Student: The target is the transcription and mRNA export factor SUS1 from Tilletia: MASSQEQQQQQQQQQQQQQEDDISELFAALHQRMVQSGDWNRILGILRRMVEDCGYEEGLQKFAADQAREQERLQLGPLLSVLSPYAKDTLPAHVRDYIGALIRDFLDRNVEDA

The starting binder is an antibody Fv: VH: QVQLVQSGAEVKKPGSSVKVSCKASGGTSSLDSASWVRQAPGQGLEWMGWILPVLDLTNYAQKFQGRVIITADESSNTAYMELNSLKSEDTAVYYCAKEPLRVSGNIIRFSSAKRIIWGQGTMVTVSS VL: DIVLTQTPLSLPVSLGDQASISCRSSQSVVHRDGNTRLHWYLQKPGQSPKLLIYKVSNRASGVPDRFSGSGSGTDFTLKISRVEAEDLGVYFCSQNVRLPDRTFGAGTKLELK

A model of the two together, with the target as the first chain:
Amino acid sequence: MASSQEQQQQQQQQQQQQQEDDISELFAALHQRMVQSGDWNRILGILRRMVEDCGYEEGLQKFAADQAREQERLQLGPLLSVLSPYAKDTLPAHVRDYIGALIRDFLDRNVEDA
Amino acid sequence: QVQLVQSGAEVKKPGSSVKVSCKASGGTSSLDSASWVRQAPGQGLEWMGWILPVLDLTNYAQKFQGRVIITADESSNTAYMELNSLKSEDTAVYYCAKEPLRVSGNIIRFSSAKRIIWGQGTMVTVSS
Amino acid sequence: DIVLTQTPLSLPVSLGDQASISCRSSQSVVHRDGNTRLHWYLQKPGQSPKLLIYKVSNRASGVPDRFSGSGSGTDFTLKISRVEAEDLGVYFCSQNVRLPDRTFGAGTKLELK
């Protein structure tokens, strides 16, 4: 009974790890293709310009400084763990929508119909 | 091989929200991208929106912009569709559809129509 | 937005008849890869849609030879050479010429007289 439950849990952990590896592999492949097509640098440049123009970067810097000040021992890992959700949640809708459209255009230009 | 299993039927009051789940299982491929399509009784199919989870990229039909939120949990291979401010006109069967994305080296392939996998549908009834 | 207009909306038939369903798009459905991304689905009562024909004329796996698709430009046709009882249901054309947008025709109900 305990051996069977341990086997089932181990199989579930192996399945979860395989899914995580597959997702990472897909993202890496998409990133590599975006770099090769020139879209990565173009879209990133547009994104940087847009977030600078609307003050998003300044707001993120202020939040980062506030979080760094609250930590007893400043470490990059823990700081990034709170900054990343904040950055994602506060990205202005017009920036997200425009950048999203550029990424969708990349996908449409680089897809073969299987 | 790959199957999409959706959450069960729901009865909702006008003004409320519904969140339908769609879990992909089977095969080696996870939930690559997902569309949500609905069908009111006796009516045609209506595309609502789409998500590509690996890039957290969404796109919504204009009709549903502002009322629909499509999300995904990559670790559980589950996509979600939340529709807010429900009206009686939102009574429909809601389908998810998996649209696989394949990337191999320098080749990116989205399945067009021939590899789309549909869920079984979720009936959402909005009535007072 | 690309609008797909199907005719007729209802098509009464007898078993063994030939059936013909039209789909007209408001714009070109030719993708930049050269493929015409116009597809046909069958939805039987209580079921999700099932693919019949993809890219105008290609039969999906398991679809009988009595189904054929044709067309060019913005005008497309699905034909059933000899209707069988299992063919009854609602037929939709669909397009996905630009990722991720997908639209559908209003449907054609194939039903017995």
């Amino acid at each position: 009974m305990a051996s069977s439950q341990e086997q089932q849990q181990q199989q579930q952990q192996q399945q979860q790890q395989q899914q995580e590896d597959d997702i990472s592999e897909l993202f890496a492949a998409l990133h590599q293709r975006m770099v090769q097509s020139g879209d990565w640098n173009r879209i990133l440049g547009i994104l940087r310009r847009m977030v600078e123009d609307c003050g998003y970067e300044e707001g993120l810097q202020k939040f980062a400084a506030d979080q760094a000040r609250e930590q007893e021992r400043l470490q990059l890992g823990p700081l990034l763990s709170v900054l990343s959700p904040y950055a994602k949640d506060t990205l202005p809708a017009h920036v997200r929508d425009y950048i999203g459209a550029l990424i969708r255009d990349f996908l449409d230009r680089n897809v073969e119909d299987a | 091989q790959v199957q999409l299993v959706q959450s069960g039927a729901e009865v909702k009051k006008p003004g409320s929200s519904v969140k339908v789940s769609c879990k992909a299982s089977g095969g080696t491929s996870s939930l690559d991208s997902a569309s949500w399509v609905r069908q009111a009784p006796g009516q045609g199919l209506e595309w609502m929106g789409w998500i590509l989870p690996v890039l957290d990229l969404t796109n919504y039909a204009q009709k549903f912009q502002g009322r629909v939120i499509i999300t995904a949990d990559e670790s559980s291979n589950t996509a979600y569709m939340e529709l807010n401010s429900l009206k009686s006109e939102d009574t429909a069967v809601y389908y998810c559809a998996k649209e696989p994305l394949r990337v191999s080296g320098n080749i990116i392939r989205f399945s067009s129509a021939k590899r789309i996998i549909w869920g079984q549908g979720t009936m959402v009834t909005v009535s007072s | 937005d690309i609008v797909l207009t199907q005719t007729p909306l209802s098509l009464p038939v007898s078993l063994g008849d030939q059936a013909s369903i039209s789909c007209r798009s408001s714009q070109s459905v030719v993708h930049r890869d050269g493929n015409t991304r116009l597809h046909w689905y069958l939805q039987k009562p209580g079921q999700s849609p099932k693919l019949l024909i993809y890219k105008v004329s290609n039969r999906a796996s398991g679809v009988p030879d009595r189904f054929s698709g044709s067309g060019s430009g913005t005008d497309f046709t699905l034909k059933i050479s000899r209707v069988e009882a299992e063919d009854l249901g609602v037929y939709f054309c669909s397009q996905n010429v630009r990722l991720p947008d997908r639209t559908f025709g209003a449907g054609t109900k194939l039903e017995l007289k």

Where do they meet?

Tutor: On helical surfaces of SUS1, around Leu26, Phe27 and Leu30 and from Gly100 onward, and along the tail from Val111 to Ala114. Antibody residues carry HC or LC for heavy or light chain, numbered sequentially along each; unlabelled residues are the target's. All structures and binding effects here are model predictions, not experimental findings. Each candidate is compared with the parent, the best design so far.

Student: How does LC R32S alter predicted recognition of SUS1?

Tutor: It worsens sharply. LC Arg32, in CDR-L1, forms salt bridges with Asp105 and Asp108 and rests against Arg109 despite their like charges. With serine, no reliable pose emerges, probably because a short, neutral side chain cannot pair with those acids.

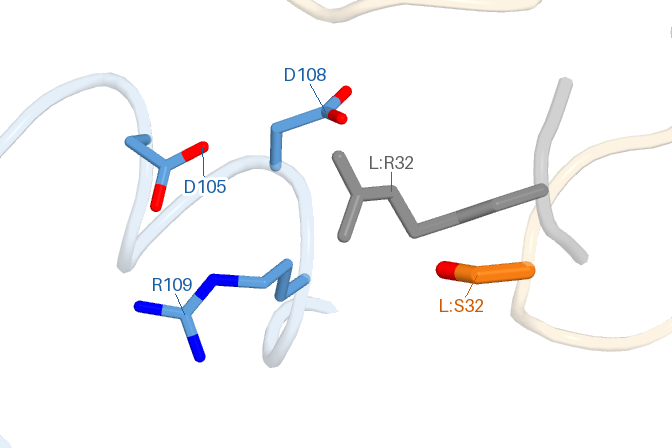
LC R32S beside Asp105, Asp108 and Arg109, with the old side chain gray, the new one orange and target residues blue. Dashes in these pictures mark polar contacts in a single prediction; the text goes by what most predictions agree on, which may be fewer bonds.

Student: Does HC L55V gain or lose affinity?

Tutor: It is predicted to lose a great deal. HC Leu55, in CDR-H2, nestles against Phe27 and Leu30, whereas the valine candidate has no dependable docking. Valine is hydrophobic too, but shorter and branched nearer the backbone, so reach and shape seem to matter.

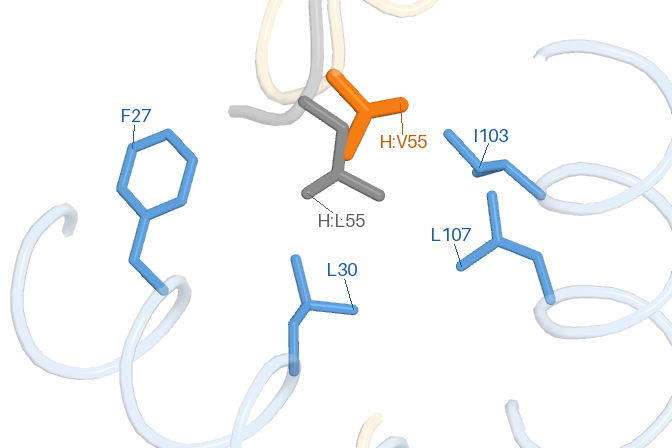
HC L55V with target Phe27, Leu30, Ile103 and Leu107.

Student: Can HC T58W out-bind the parent?

Tutor: No, it falls short in the model. The CDR-H2 backbone here hydrogen-bonds to Arg104 either way, and tryptophan adds packing on Arg96. HC Leu31 gains Asp22 and Leu26, but HC Glu74 leaves Ile23 and LC Leu99 stops packing on Asp108. The bulky ring may shift the whole fit unfavorably.

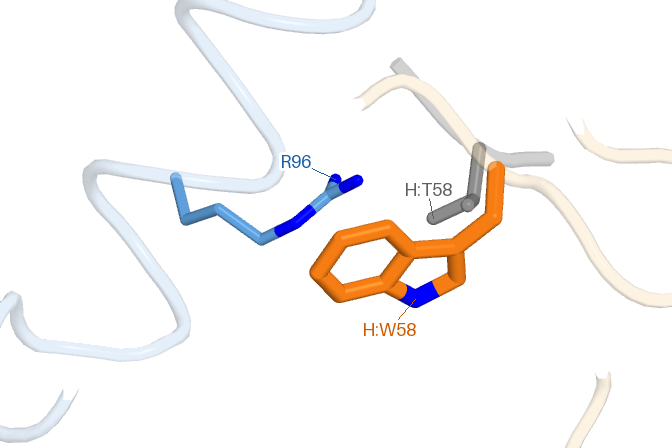
HC T58W with target Arg96.

Student: Does HC L55E make the binder less effective?

Tutor: Yes, far less, by prediction. Leucine's packing on Phe27 and Leu30 gives way to no trustworthy pose. Burying a charge there would be costly; taken with valine, this suggests the patch needs both leucine's shape and its nonpolar character.

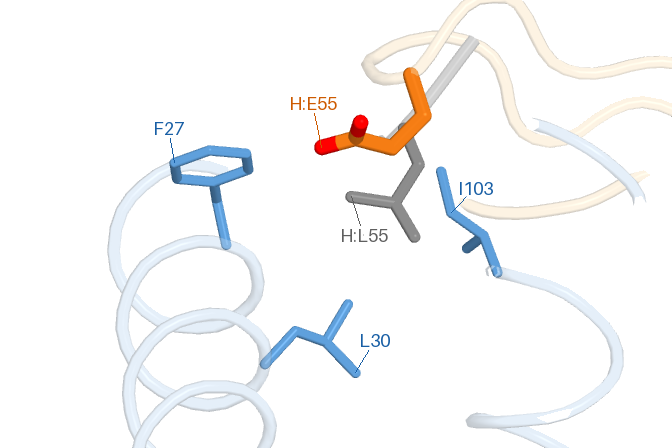
HC L55E laid onto the parent's pose, with target Phe27, Leu30 and Ile103.

Student: What does HC N106D do to recognition?

Tutor: Predicted recognition worsens. HC Asn106, in CDR-H3, hydrogen-bonds to Arg33 through its backbone, while aspartate only grazes that arginine and forms no salt bridge. LC Arg37 gains contact with Asp113, but HC Ser112 loses a hydrogen bond to it. The new charge may unsettle the loop.

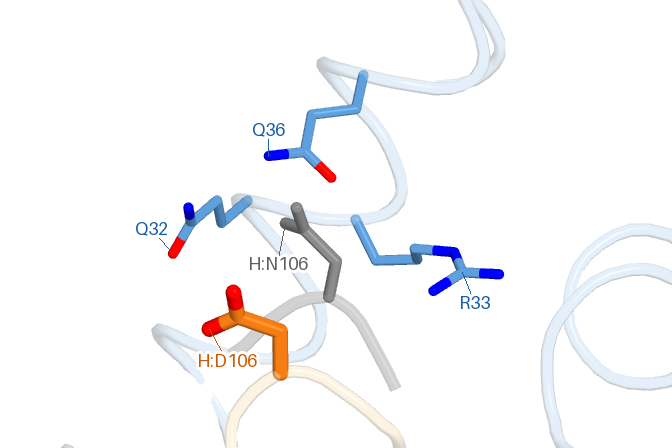
HC N106D with target Gln32, Arg33 and Gln36.

Student: Is affinity gained or lost with HC S30N?

Tutor: Neither; expected affinity is about conserved. HC Ser30, in CDR-H1, just brushes Ile23, and asparagine packs against it. That extra contact seems worth little, so the parent keeps serine.

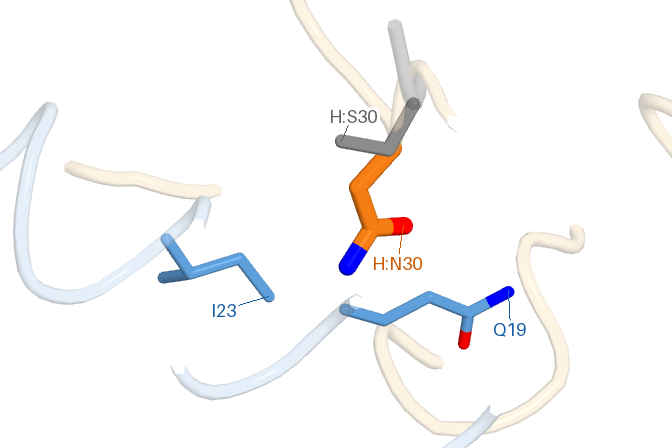
HC S30N with target Gln19 and Ile23.

Student: Can HC L52F bind better than the parent?

Tutor: No, the prediction is roughly a tie. HC Leu52, in CDR-H2, hardly reaches Leu107, whereas phenylalanine lies against both Leu30 and Leu107. The ring suits these nonpolar neighbors, yet brings no clear benefit, and leucine stays.

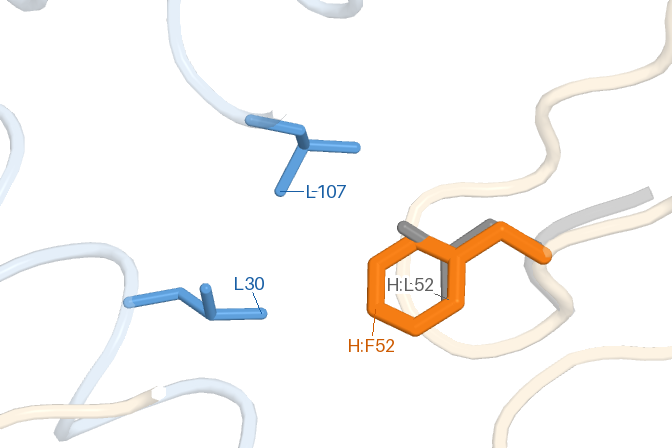
HC L52F with target Leu30 and Leu107.

Student: Is the binder less effective with HC I107Y?

Tutor: Yes, its modelled binding is weaker. HC Ile107, in CDR-H3, skims Glu112, and tyrosine packs against it. Added contact does not explain a loss; perhaps the branched isoleucine supports the loop's shape better.

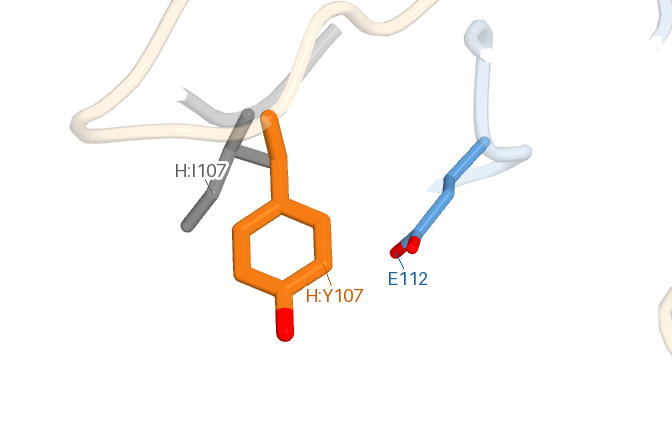
HC I107Y with target Glu112.

Student: How does HC I107F change recognition?

Tutor: It is predicted to worsen. Like isoleucine, phenylalanine scarcely meets Glu112. Meanwhile HC Glu74 leaves Ile23, and hydrogen bonds from HC Ser112 to Asp113 and LC His31 to Asp108 disappear. An aromatic ring, with or without a hydroxyl, seems a poor fit here.

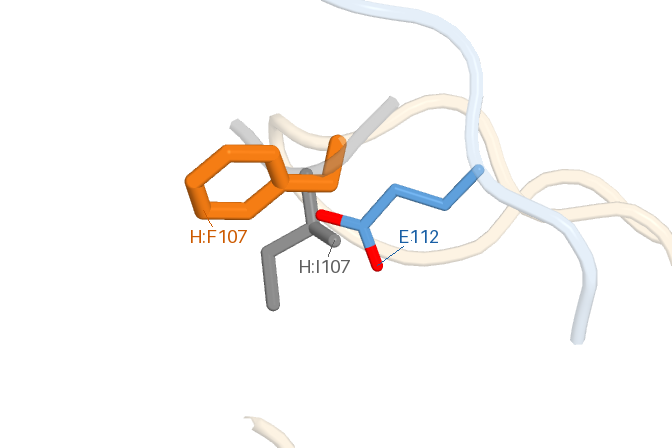
HC I107F with target Glu112.

Student: Does HC S30Y gain or lose affinity?

Tutor: Neither; computed affinity stays about level. Serine's faint contact with Ile23 becomes tyrosine packing on Asp22. HC Asn106 also gains a hydrogen bond to Gln32, and LC Arg37 meets Asp113. As with asparagine, the position looks tolerant, and the parent is unchanged.

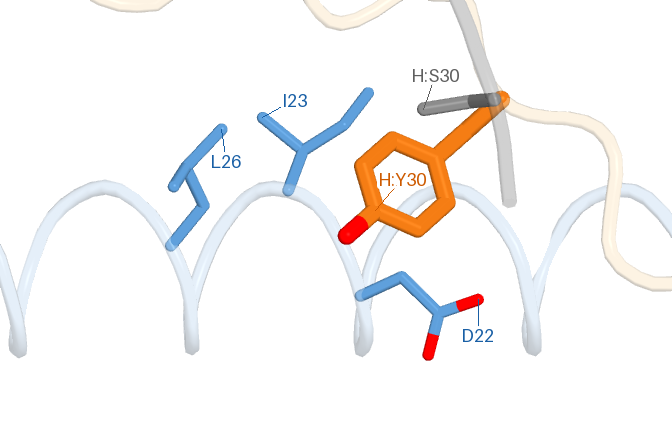
HC S30Y with target Asp22, Ile23 and Leu26.

Student: Can HC R109Q outdo the parent?

Tutor: No, it is predicted to fall far short. HC Arg109, in CDR-H3, makes a salt bridge with Glu112 and lies against Ala114. With glutamine, the complex cannot be placed with confidence. Polarity without positive charge is apparently too little for this acidic tail.

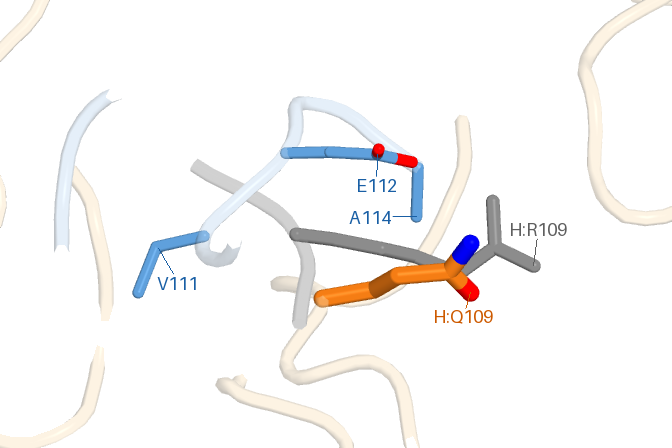
HC R109Q with target Val111, Glu112 and Ala114.

Student: Does HC K114G make binding less effective?

Tutor: Yes, in the model it does. HC Lys114, in CDR-H3, only grazes Ala114, and glycine has no lasting contact. So small a difference explains little; lysine may contribute charge near the acidic tail or steady the loop.

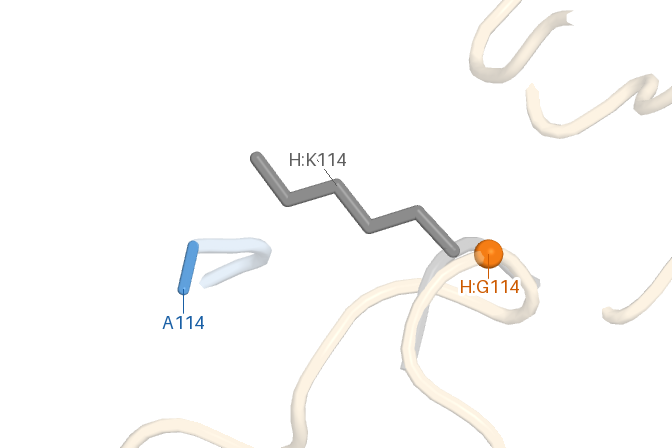
HC K114G with target Ala114.

Student: How does HC S112G alter recognition?

Tutor: Predicted recognition improves, and this candidate becomes the parent. HC Ser112, in CDR-H3, hydrogen-bonds to Asp113 through backbone and side chain, whereas glycine merely brushes Asp113 and Ala114. HC Leu31 takes over from HC Glu74 on Ile23, HC Val103 moves from Ala29 to Glu25, and HC Glu99 nears the like-charged Asp113. These contacts offer no obvious reason for a gain; glycine's flexibility may let the loop settle better against the tail.

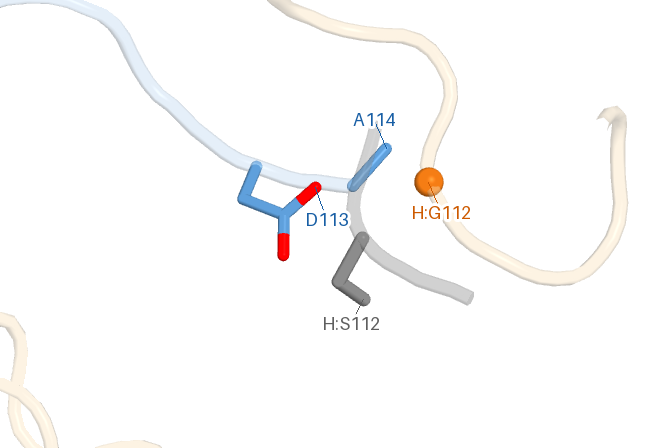
HC S112G with target Asp113 and Ala114.

Student: Does HC F110T gain or lose affinity against this parent?

Tutor: It loses predicted affinity. HC Phe110, in CDR-H3, packs on Val111 and pairs backbone to backbone with Glu112 and Ala114. Threonine keeps that pairing and hydrogen-bonds to Asp113, but gives up Val111. Elsewhere, LC Leu99 gains Val111, HC Leu57 replaces HC Trp50 on Arg104, HC Leu55 loses Leu107, and HC Glu99 leaves Asp113. The ring's nonpolar packing appears worth more than the new hydrogen bond.

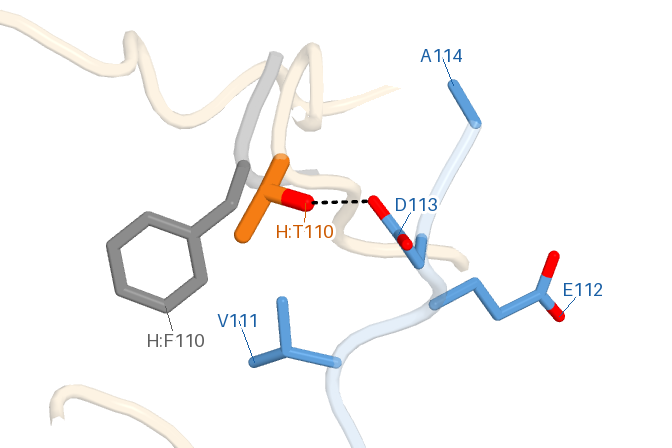
HC F110T with target Val111, Glu112, Asp113 and Ala114.

Student: Can HC P100S out-bind the parent?

Tutor: Yes, it is predicted to, and it is carried forward. Neither proline nor serine at this CDR-H3 position holds a contact with SUS1. However, HC Val103 returns from Glu25 to Ala29, HC Leu57 packs on Arg104, and HC Glu74 regains Ile23 as HC Leu31 and HC Val54 release it. The effect is presumably indirect, with removal of proline's ring freeing the loop's backbone.

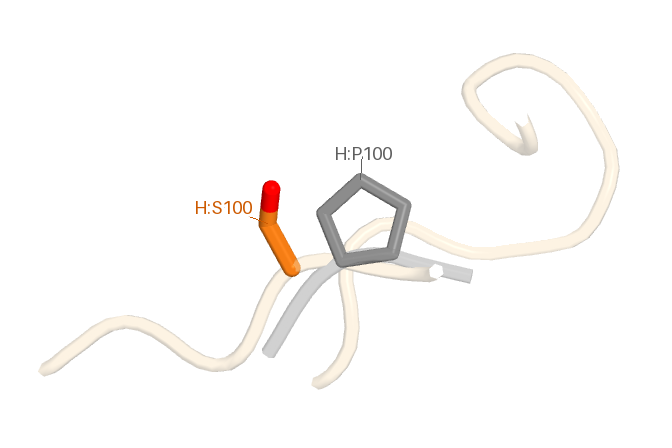
HC P100S, with no target residue near enough to be drawn.

Student: Which design is best overall?

Tutor: The one combining HC S112G and HC P100S. It is predicted to bind far better than the start, with moderate confidence in its interface. Its sequence is: VH: QVQLVQSGAEVKKPGSSVKVSCKASGGTSSLDSASWVRQAPGQGLEWMGWILPVLDLTNYAQKFQGRVIITADESSNTAYMELNSLKSEDTAVYYCAKESLRVSGNIIRFSGAKRIIWGQGTMVTVSS VL: DIVLTQTPLSLPVSLGDQASISCRSSQSVVHRDGNTRLHWYLQKPGQSPKLLIYKVSNRASGVPDRFSGSGSGTDFTLKISRVEAEDLGVYFCSQNVRLPDRTFGAGTKLELK

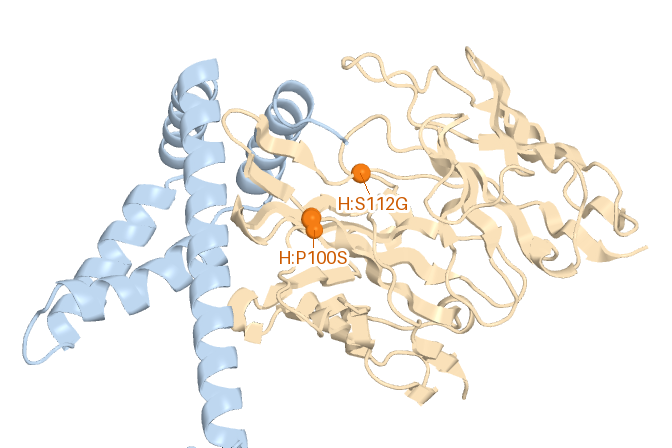
The final complex, with the target pale blue, the binder pale orange and side chains differing from the start as orange spheres.

Student: What does SUS1 want from a binder?

Tutor: The predictions favor a nonpolar anchor supported by positive charges. HC Leu55 fits against Phe27, Leu30 and Leu107, with HC Val54 and HC Leu57 packing alongside. LC Arg32 pairs with Asp105 and Asp108, and HC Arg109 with Glu112. HC Ile108 and HC Phe110 cover Val111 and pair with the tail's backbone, while LC Arg37 and LC Lys55 meet Asp113.

They also favor glycine at HC 112 and serine at HC 100, possibly for the freedom these give CDR-H3, though lysine beats glycine at HC 114. They disfavor shortening or charging HC Leu55, neutralizing LC Arg32 or HC Arg109, and putting threonine at HC 110, aspartate at HC 106, tryptophan at HC 58 or aromatics at HC 107. Extra packing at HC 30 or HC 52 is tolerated but brings no clear predicted gain.